# Designing a minibinder for BolA-like protein 3

The starting design is a 64-residue minibinder that lays its third strand alongside a strand of the target, an arthropod BolA-like protein 3.

Target sequence: MRLKKTALRKMNKTKLLQLLSRMWNGSNGVLAGKQAEEKMISVLRNRFPQAQLIEVTDVSGGCGAMFDINVVAPEFRGLNTVKQHRIINEVLKEEIKDMHGLRIRTSVPQT

Starting design: SEEEVEVEELEDGTVLVPFTGDGETYIFNFSNMPPGLSPETVEETFPYLDEKMKKVLKKVLALQ

Binder Thr25, Ile27 and Asn29 make backbone hydrogen bonds with target Ile104, Leu102 and His100, respectively. Nearby binder loops cover the target's Met66 and His100, and binder Asp50 forms a salt bridge with its Arg103.

All structures and changes in binding described here are predicted, not measured. Each round makes substitutions in the running best, initially the starting design, and is compared with it.

## The paired strand and its surroundings

Round 1. Binder Ile27 packs against target Asn89, Leu102 and Ile104, and binder Tyr48 against target Ser60. Is I27Q+Y48I likely to gain or lose affinity?

Result: Likely to lose it. Gln27 keeps the strand pairing and hydrogen-bonds to target Asn89 but leaves Ile104, while Ile48 moves to target Gly61. A polar amide may suit the Leu102 and Ile104 patch poorly, though either substitution could be responsible.

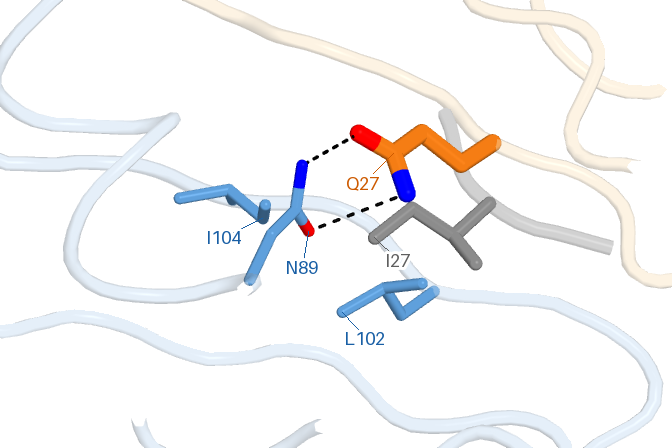
I27Q near target Asn89, Leu102 and Ile104, with the old side chain gray, the new one orange and target residues blue. Each close-up shows one of several predicted models, with close polar atoms joined by dashes; the text counts only contacts that most of the models share.

Round 2. Binder Leu10 has no steady contact, while Asn32 hydrogen-bonds through its backbone to target His100 and Pro34 packs against it. Could L10V+N32D+P34Y cost the binder some grip?

Result: Yes, the predicted grip loosens. The binder shifts, Val10 grazes target Asn89, Asp32 only brushes His100, and Tyr34 finds no partner. The loop's weaker hold on that histidine is a plausible cause.

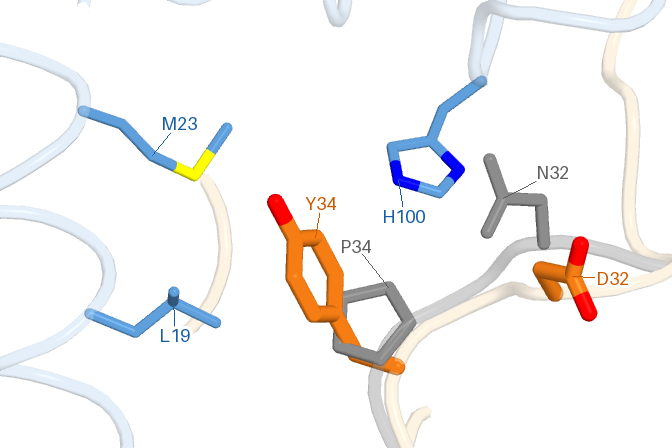
P34Y and N32D with target Leu19, Met23 and His100.

Round 3. Binder Glu4 makes no lasting contact, and Met53, in the second helix, only grazes target Val59, Met66, Leu102 and Arg103. Does the binder bind better with E4I+M53Y?

Result: Yes, far better in the prediction, and this becomes the running best. Tyr53 packs against target Val59, Met66 and Arg103 and hydrogen-bonds to the backbone of Phe67 and Arg103. Ile4 just brushes target Ala7 and Val82. The binder resettles, with Glu6 and Glu24 forming salt bridges to target Arg86 and Arg105, respectively. A ring that fills space and anchors its hydroxyl seems the likelier contributor, but is not tested alone.

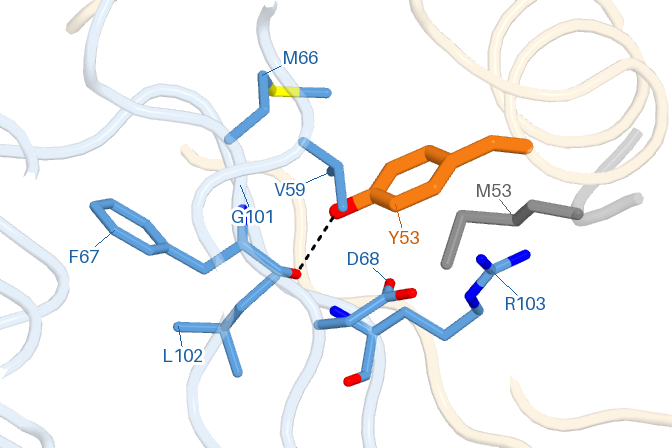
M53Y among target Val59, Met66, Phe67 and Arg103.

## The binder's sheet and the target's helical face

Round 4. Binder Glu2 has no steady partner, Leu16 rests on target Ile96, and Ser31 grazes target Gly26. Is binding up, down or flat after E2Q+L16F+S31F?

Result: Down, as modelled. Gln2 stays free, Phe31 meets target Lys10, and Phe16 lies on target Val82, His85 and Arg86. The larger rings may push the binder out of place, as its Glu6 loses target Arg86 and its Glu8 loses Asn89 and Lys93.

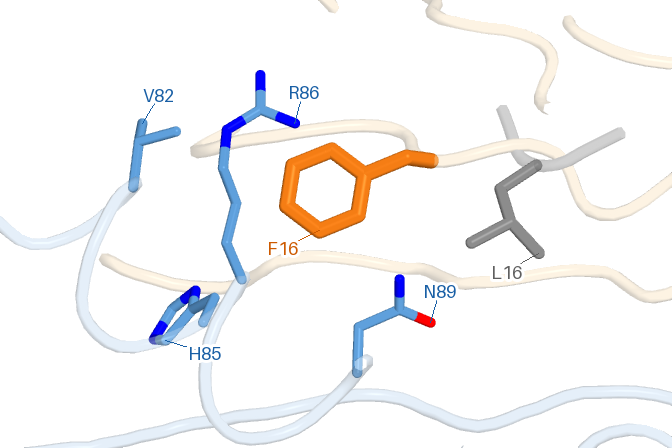
L16F with target Val82, His85, Arg86 and Asn89.

Round 5. Binder Val5 brushes target Ala7, Phe46 packs against target Met66 and His100, and Asp50 pairs with target Arg103. Does V5L+F46N+D50G leave binding better or worse than in the running best?

Result: Far worse, by prediction. Leu5 reaches target Val82 in a shifted pose, but Asn46 and Gly50 hold nothing. Giving up both an aromatic contact and a salt bridge probably outweighs that addition.

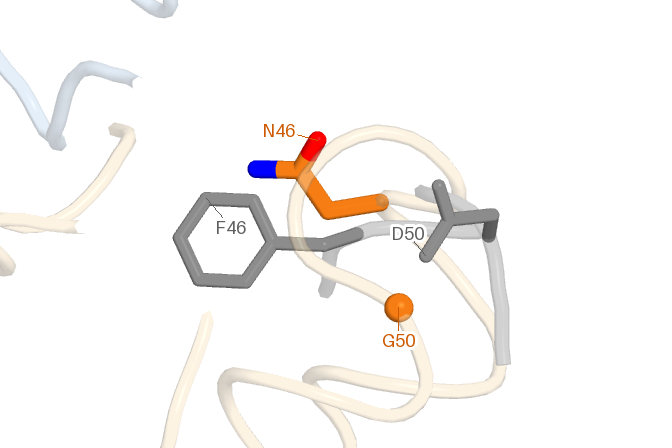
F46N and D50G, with no target residue close enough to be drawn.

Round 6. Binder Glu3 lies against target Leu3, while Tyr26 packs on and hydrogen-bonds to target Arg103. Is E3M+Y26W likely to gain or lose affinity?

Result: Likely to lose it. Met3 skims the target's N-terminus, and Trp26 spreads over target Met66, Gly101, Leu102 and Arg103 without the hydrogen bond. Binder Glu24 switches its salt bridge from target Arg105 to Arg103, and binder Phe46 leaves target His100. The bulkier ring may disturb its neighbours.

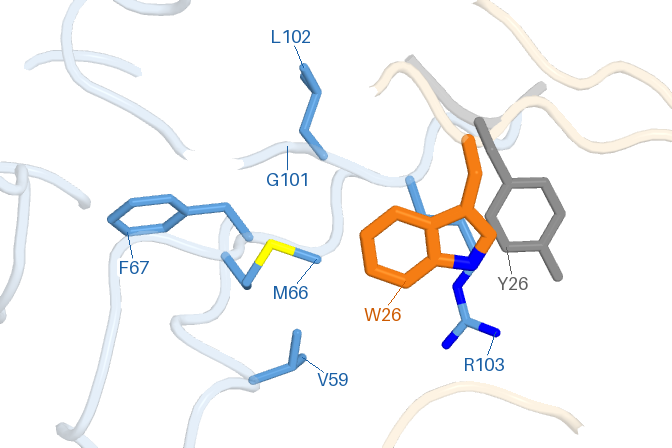
Y26W beside target Met66, Gly101, Leu102 and Arg103.

Round 7. Binder Glu8 bonds to target Asn89 and Lys93, Tyr26 still engages target Arg103, and Phe30 packs against target Leu20 and Met23. Could E8Q+Y26F+F30M weaken the grip?

Result: No, the computed grip tightens, and all three substitutions join the running best. Gln8 keeps the hydrogen bond to target Asn89 but not the Lys93 salt bridge, Phe26 packs on Arg103 without a hydrogen bond, and Met30 has no steady contact. These losses do not explain the gain. The shifted pose may help, as binder Glu11 now pairs with target Lys97, although it also nears the like-charged Glu94.

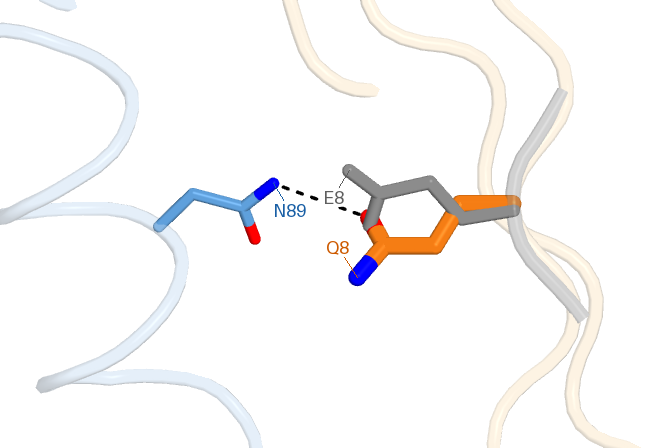
E8Q beside target Asn89.

Round 8. Neither binder Val5 nor Gly13 now touches the target steadily. Does the binder bind better with V5M+G13E?

Result: No, it is predicted to bind far worse. Met5 grazes target Val82 and Glu13 finds nothing. The binder shifts, separating its Glu6, Gln8 and Leu10 from target Arg86, Asn89 and Lys97, respectively. Glycine allows tight turns, so replacing it may strain the hairpin that positions this first strand.

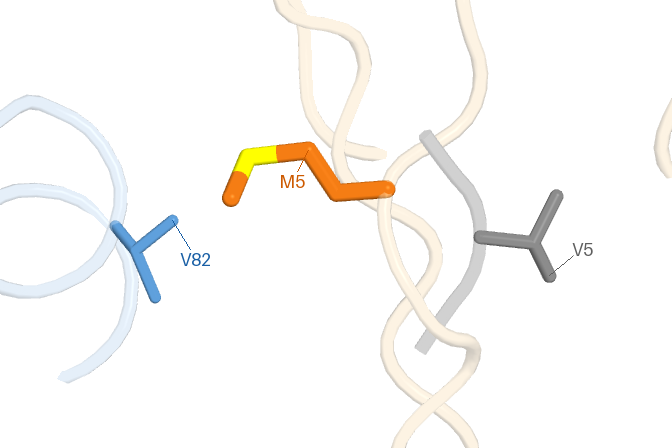
V5M near target Val82.

Round 9. Binder Val7 has no steady contact and Leu16 rests on target Ile96. Tyr53 covers target Val59, Met66, Leu102 and Arg103, with hydrogen bonds to the target backbone. Is binding up, down or flat after V7D+L16H+Y53W?

Result: Sharply down in the model. Asp7 stays free and His16 moves to target Asn89. Trp53 still packs broadly but trades the backbone hydrogen bonds for one to target Asp68, an acid that binder Asp50 now approaches. That trade may hurt, as may aspartate's poor fit in strands.

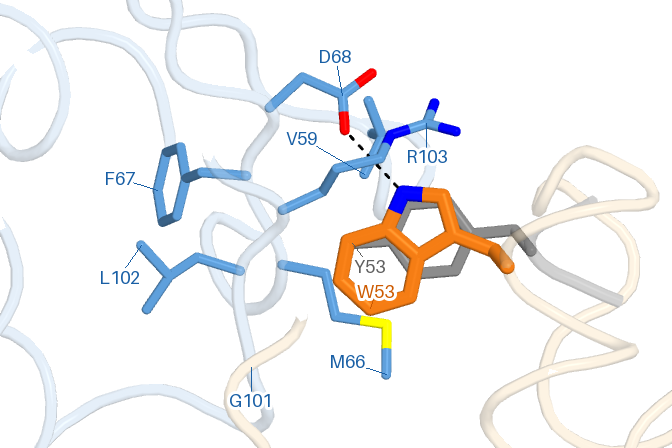
Y53W among target Val59, Met66, Asp68 and Arg103.

## The binder's loops and strand edges

Round 10. Binder Glu9 has no partner, and Gly23 brushes target Thr81, His85 and Ile104. Asn32 hydrogen-bonds to the backbone of target Lys97 and Met99, and through its own backbone to His100. Does E9P+G23F+N32E leave binding better or worse?

Result: Far worse, as computed. Pro9 makes no contact, Phe23 only skims the surface, and Glu32 keeps just the His100 bond. Glutamate cannot donate hydrogen bonds as asparagine's amide does, and proline may also distort the first strand.

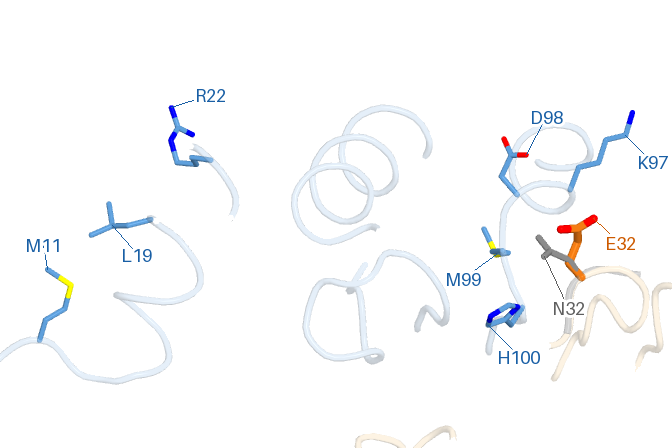
N32E near target Lys97, Asp98, Met99 and His100.

Round 11. Binder Asp12 packs against target Lys97 and forms a salt bridge with it, while Tyr48 covers target Val59, Ser60 and Met66. Is D12E+Y48E likely to gain or lose affinity?

Result: Likely to lose a great deal. The binder shifts, Glu12 loses the lysine despite keeping the charge, and Glu48 touches only target Gly61. Isoleucine ended up there in round 1, suggesting that neither replaces the ring's broad coverage.

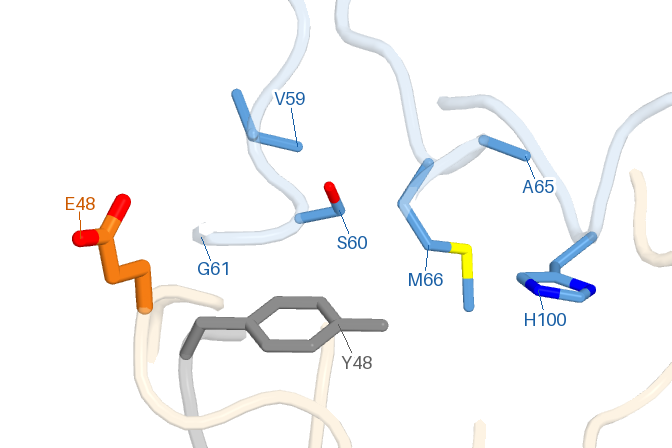
Y48E with target Val59, Ser60, Gly61 and Met66.

Round 12. Binder Val5 is clear of the target, and Met33 packs against target His100. Could V5E+M33P cost some grip?

Result: Yes, the modelled grip loosens greatly. Glu5 finds no partner, and Pro33 only grazes target Met23 and His100. Binder Phe26 slides off target Arg103, and the salt bridges to Arg86 and from binder Glu11 to Lys97 break. Proline may reshape the loop, or the charge at position 5 may unsettle the fold.

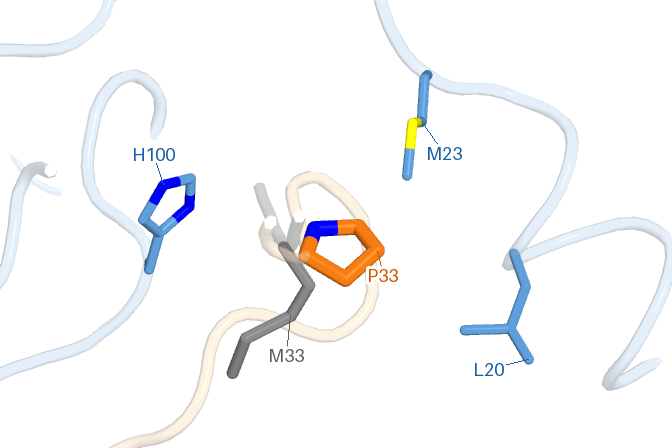
M33P near target Leu20, Met23 and His100.

Round 13. Binder Thr14 lightly touches target Lys97, while Val5 has no steady partner. Does the binder bind better with V5Q+T14E?

Result: No, far worse by prediction. Gln5 stays free, whereas Glu14 hydrogen-bonds to target Asn89, pairs with Lys93 and packs on Ile96. Yet binder Glu6, Gln8 and Leu10 lose their partners as in round 8, so the new contacts may come at the first strand's expense.

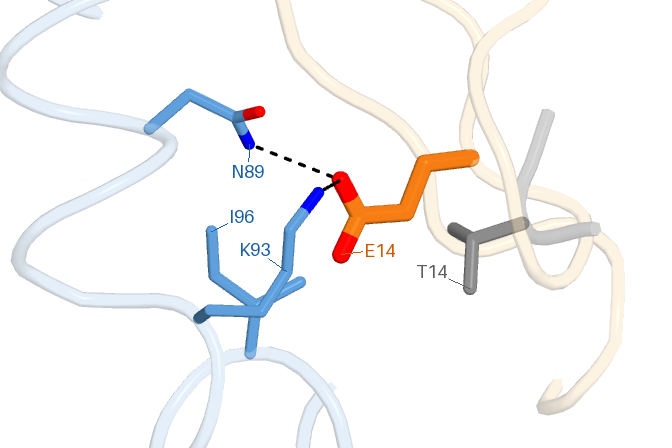
T14E with target Asn89, Lys93 and Ile96.

Round 14. Binder Glu24 lies along target Arg105 in a salt bridge, and Val5 again makes no lasting contact. Is binding up, down or flat after V5Y+E24D?

Result: Predicted to be far down. Tyr5 meets target Lys5. The shorter Asp24 still touches target Arg105 but pairs with Arg103, which binder Lys52 now approaches unfavourably. Lost reach may matter. So may Val5, since every variant replacing it fares far worse, though always with other substitutions.

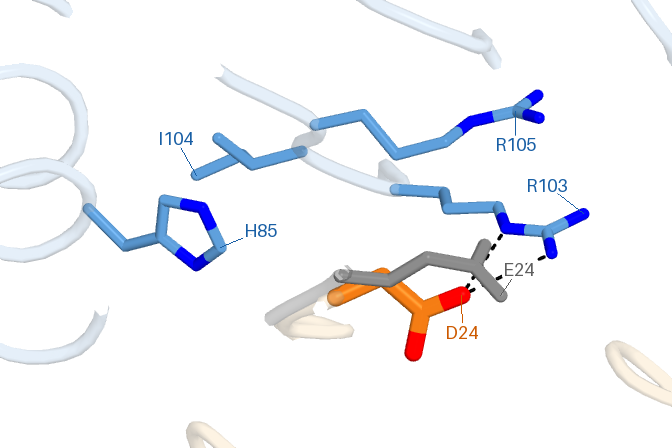
E24D near target Arg103 and Arg105.

## Around target His100, Met66 and Ile96

Round 15. Binder Asn32 bonds to target Lys97, Met99 and His100, Pro35 has no steady contact, and Leu49 packs on target Met66. Does N32Q+P35I+L49M leave binding better or worse than in the running best?

Result: Worse, in the prediction. Ile35 stays free and Met49 keeps the Met66 contact. Gln32 retains the bonds to Lys97 and His100 but merely packs against Met99, and binder Ile27 leaves target Leu102. The longer amide may fit this backbone less well.

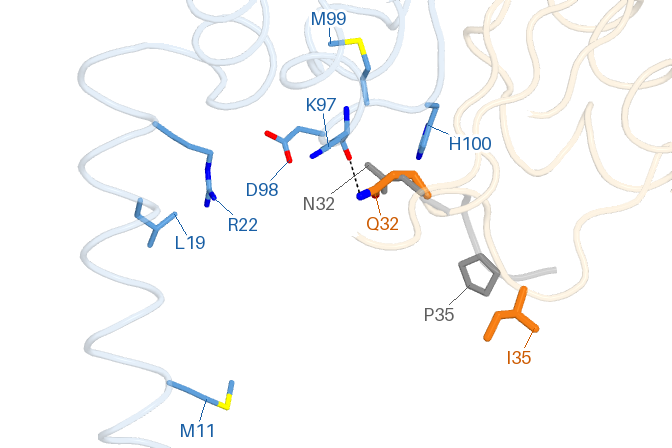
N32Q and P35I with target Lys97, Met99 and His100.

Round 16. Binder Ser31 has no steady partner, while Tyr53 packs beside target Val59 and Met66 and bonds to the backbone of Phe67 and Arg103. Is S31Q+Y53D likely to gain or lose affinity?

Result: Likely to lose heavily. No reliable bound arrangement emerges, so new contacts cannot be assigned. A short acid would plausibly leave the ring's space empty and put charge near target Asp68.

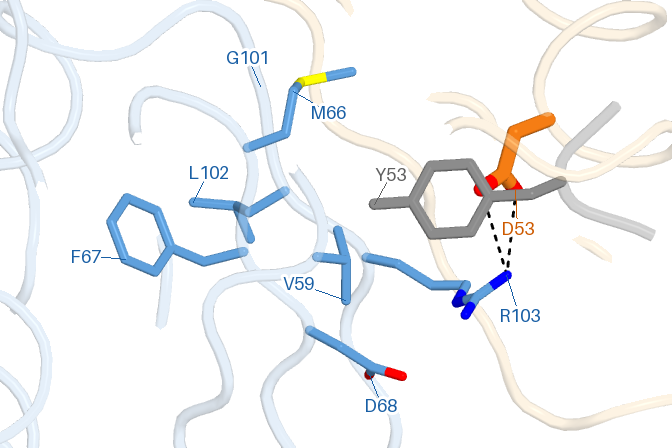
Y53D with target Val59, Met66, Asp68 and Arg103.

Round 17. Binder Glu11 and Asp12 both pair with target Lys97, Glu11 also lying near target Glu94, and Phe46 spans target Met66 and His100. Could E11K+D12Q+F46H weaken the grip?

Result: Yes, the expected grip is far looser. Lys11 and Gln12 have no steady contacts, and His46 keeps only target Met66. Losing both acids facing the lysine probably outweighs any relief near Glu94, and the more polar ring may add to the cost.

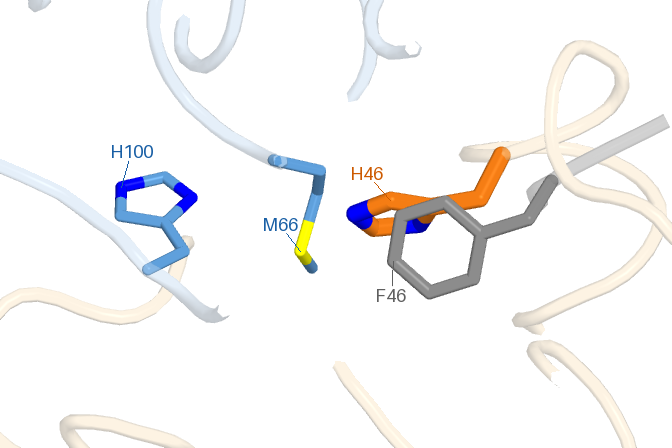
F46H beside target Met66 and His100.

Round 18. Binder Glu9 has no lasting contact, and Leu16 rests on target Ile96. Does the binder bind better with E9A+L16F?

Result: No, it is modelled as far worse. Ala9 stays free, while Phe16 again lies on target Val82, His85 and Arg86. Binder Gln8 and Leu10 lose target Asn89 and Lys97. With round 9, this suggests that a ring here displaces the sheet.

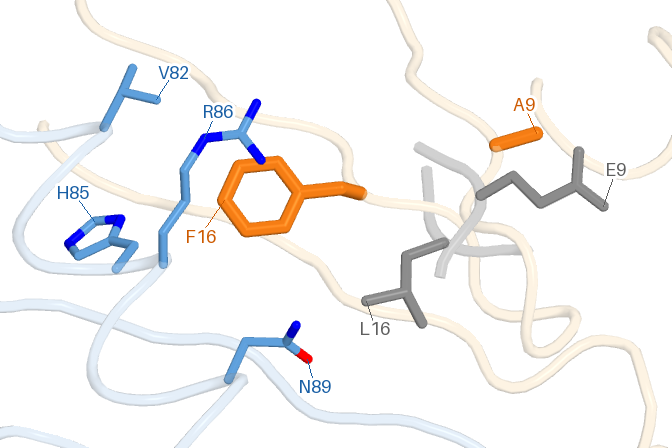
L16F and E9A with target Val82, His85, Arg86 and Asn89.

## What this target wants

The overall best is the round 7 design, carrying E4I+E8Q+Y26F+F30M+M53Y. It is predicted to bind far better than the start, with a confidently modelled interface.

Final design: SEEIVEVQELEDGTVLVPFTGDGETFIFNMSNMPPGLSPETVEETFPYLDEKYKKVLKKVLALQ

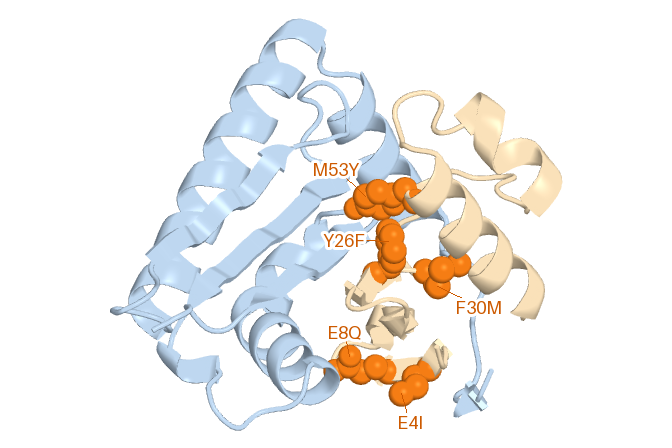
The final complex, with the target pale blue, the binder pale orange and side chains that differ from the start as orange spheres.

The predictions favor a binder strand paired with target His100 to Ile104, with Thr25 bonding to target His85, Phe26 against Arg103 and nonpolar Ile27 on Leu102 and Ile104. Around target Val59 and Met66 they favor aromatic and nonpolar binder side chains: Phe46, Tyr48, Leu49 and especially Tyr53, which also bonds to the target backbone. The backbone around target Lys97 to Met99 suits the short amides of binder Asn29 and Asn32, while binder Met33 and Pro34 cover His100.

Around the rim, they favor acids facing the target's bases: binder Glu6 at Arg86, Glu11 and Asp12 at Lys97, Glu24 at Arg105 and Asp50 at Arg103. Binder Gln8 supplies an amide for target Asn89, and Leu16 a modest nonpolar contact for Ile96.

Because substitutions always come in groups, the cautions are inferences. The predictions argue against rings at binder position 16, tryptophan at 26 or 53, polar replacements around target Met66, and changing the length of the side chains at 12, 24 and 32. They also favor leaving binder Val5 and Gly13 alone, since residues with no steady target contact may still hold the others in place.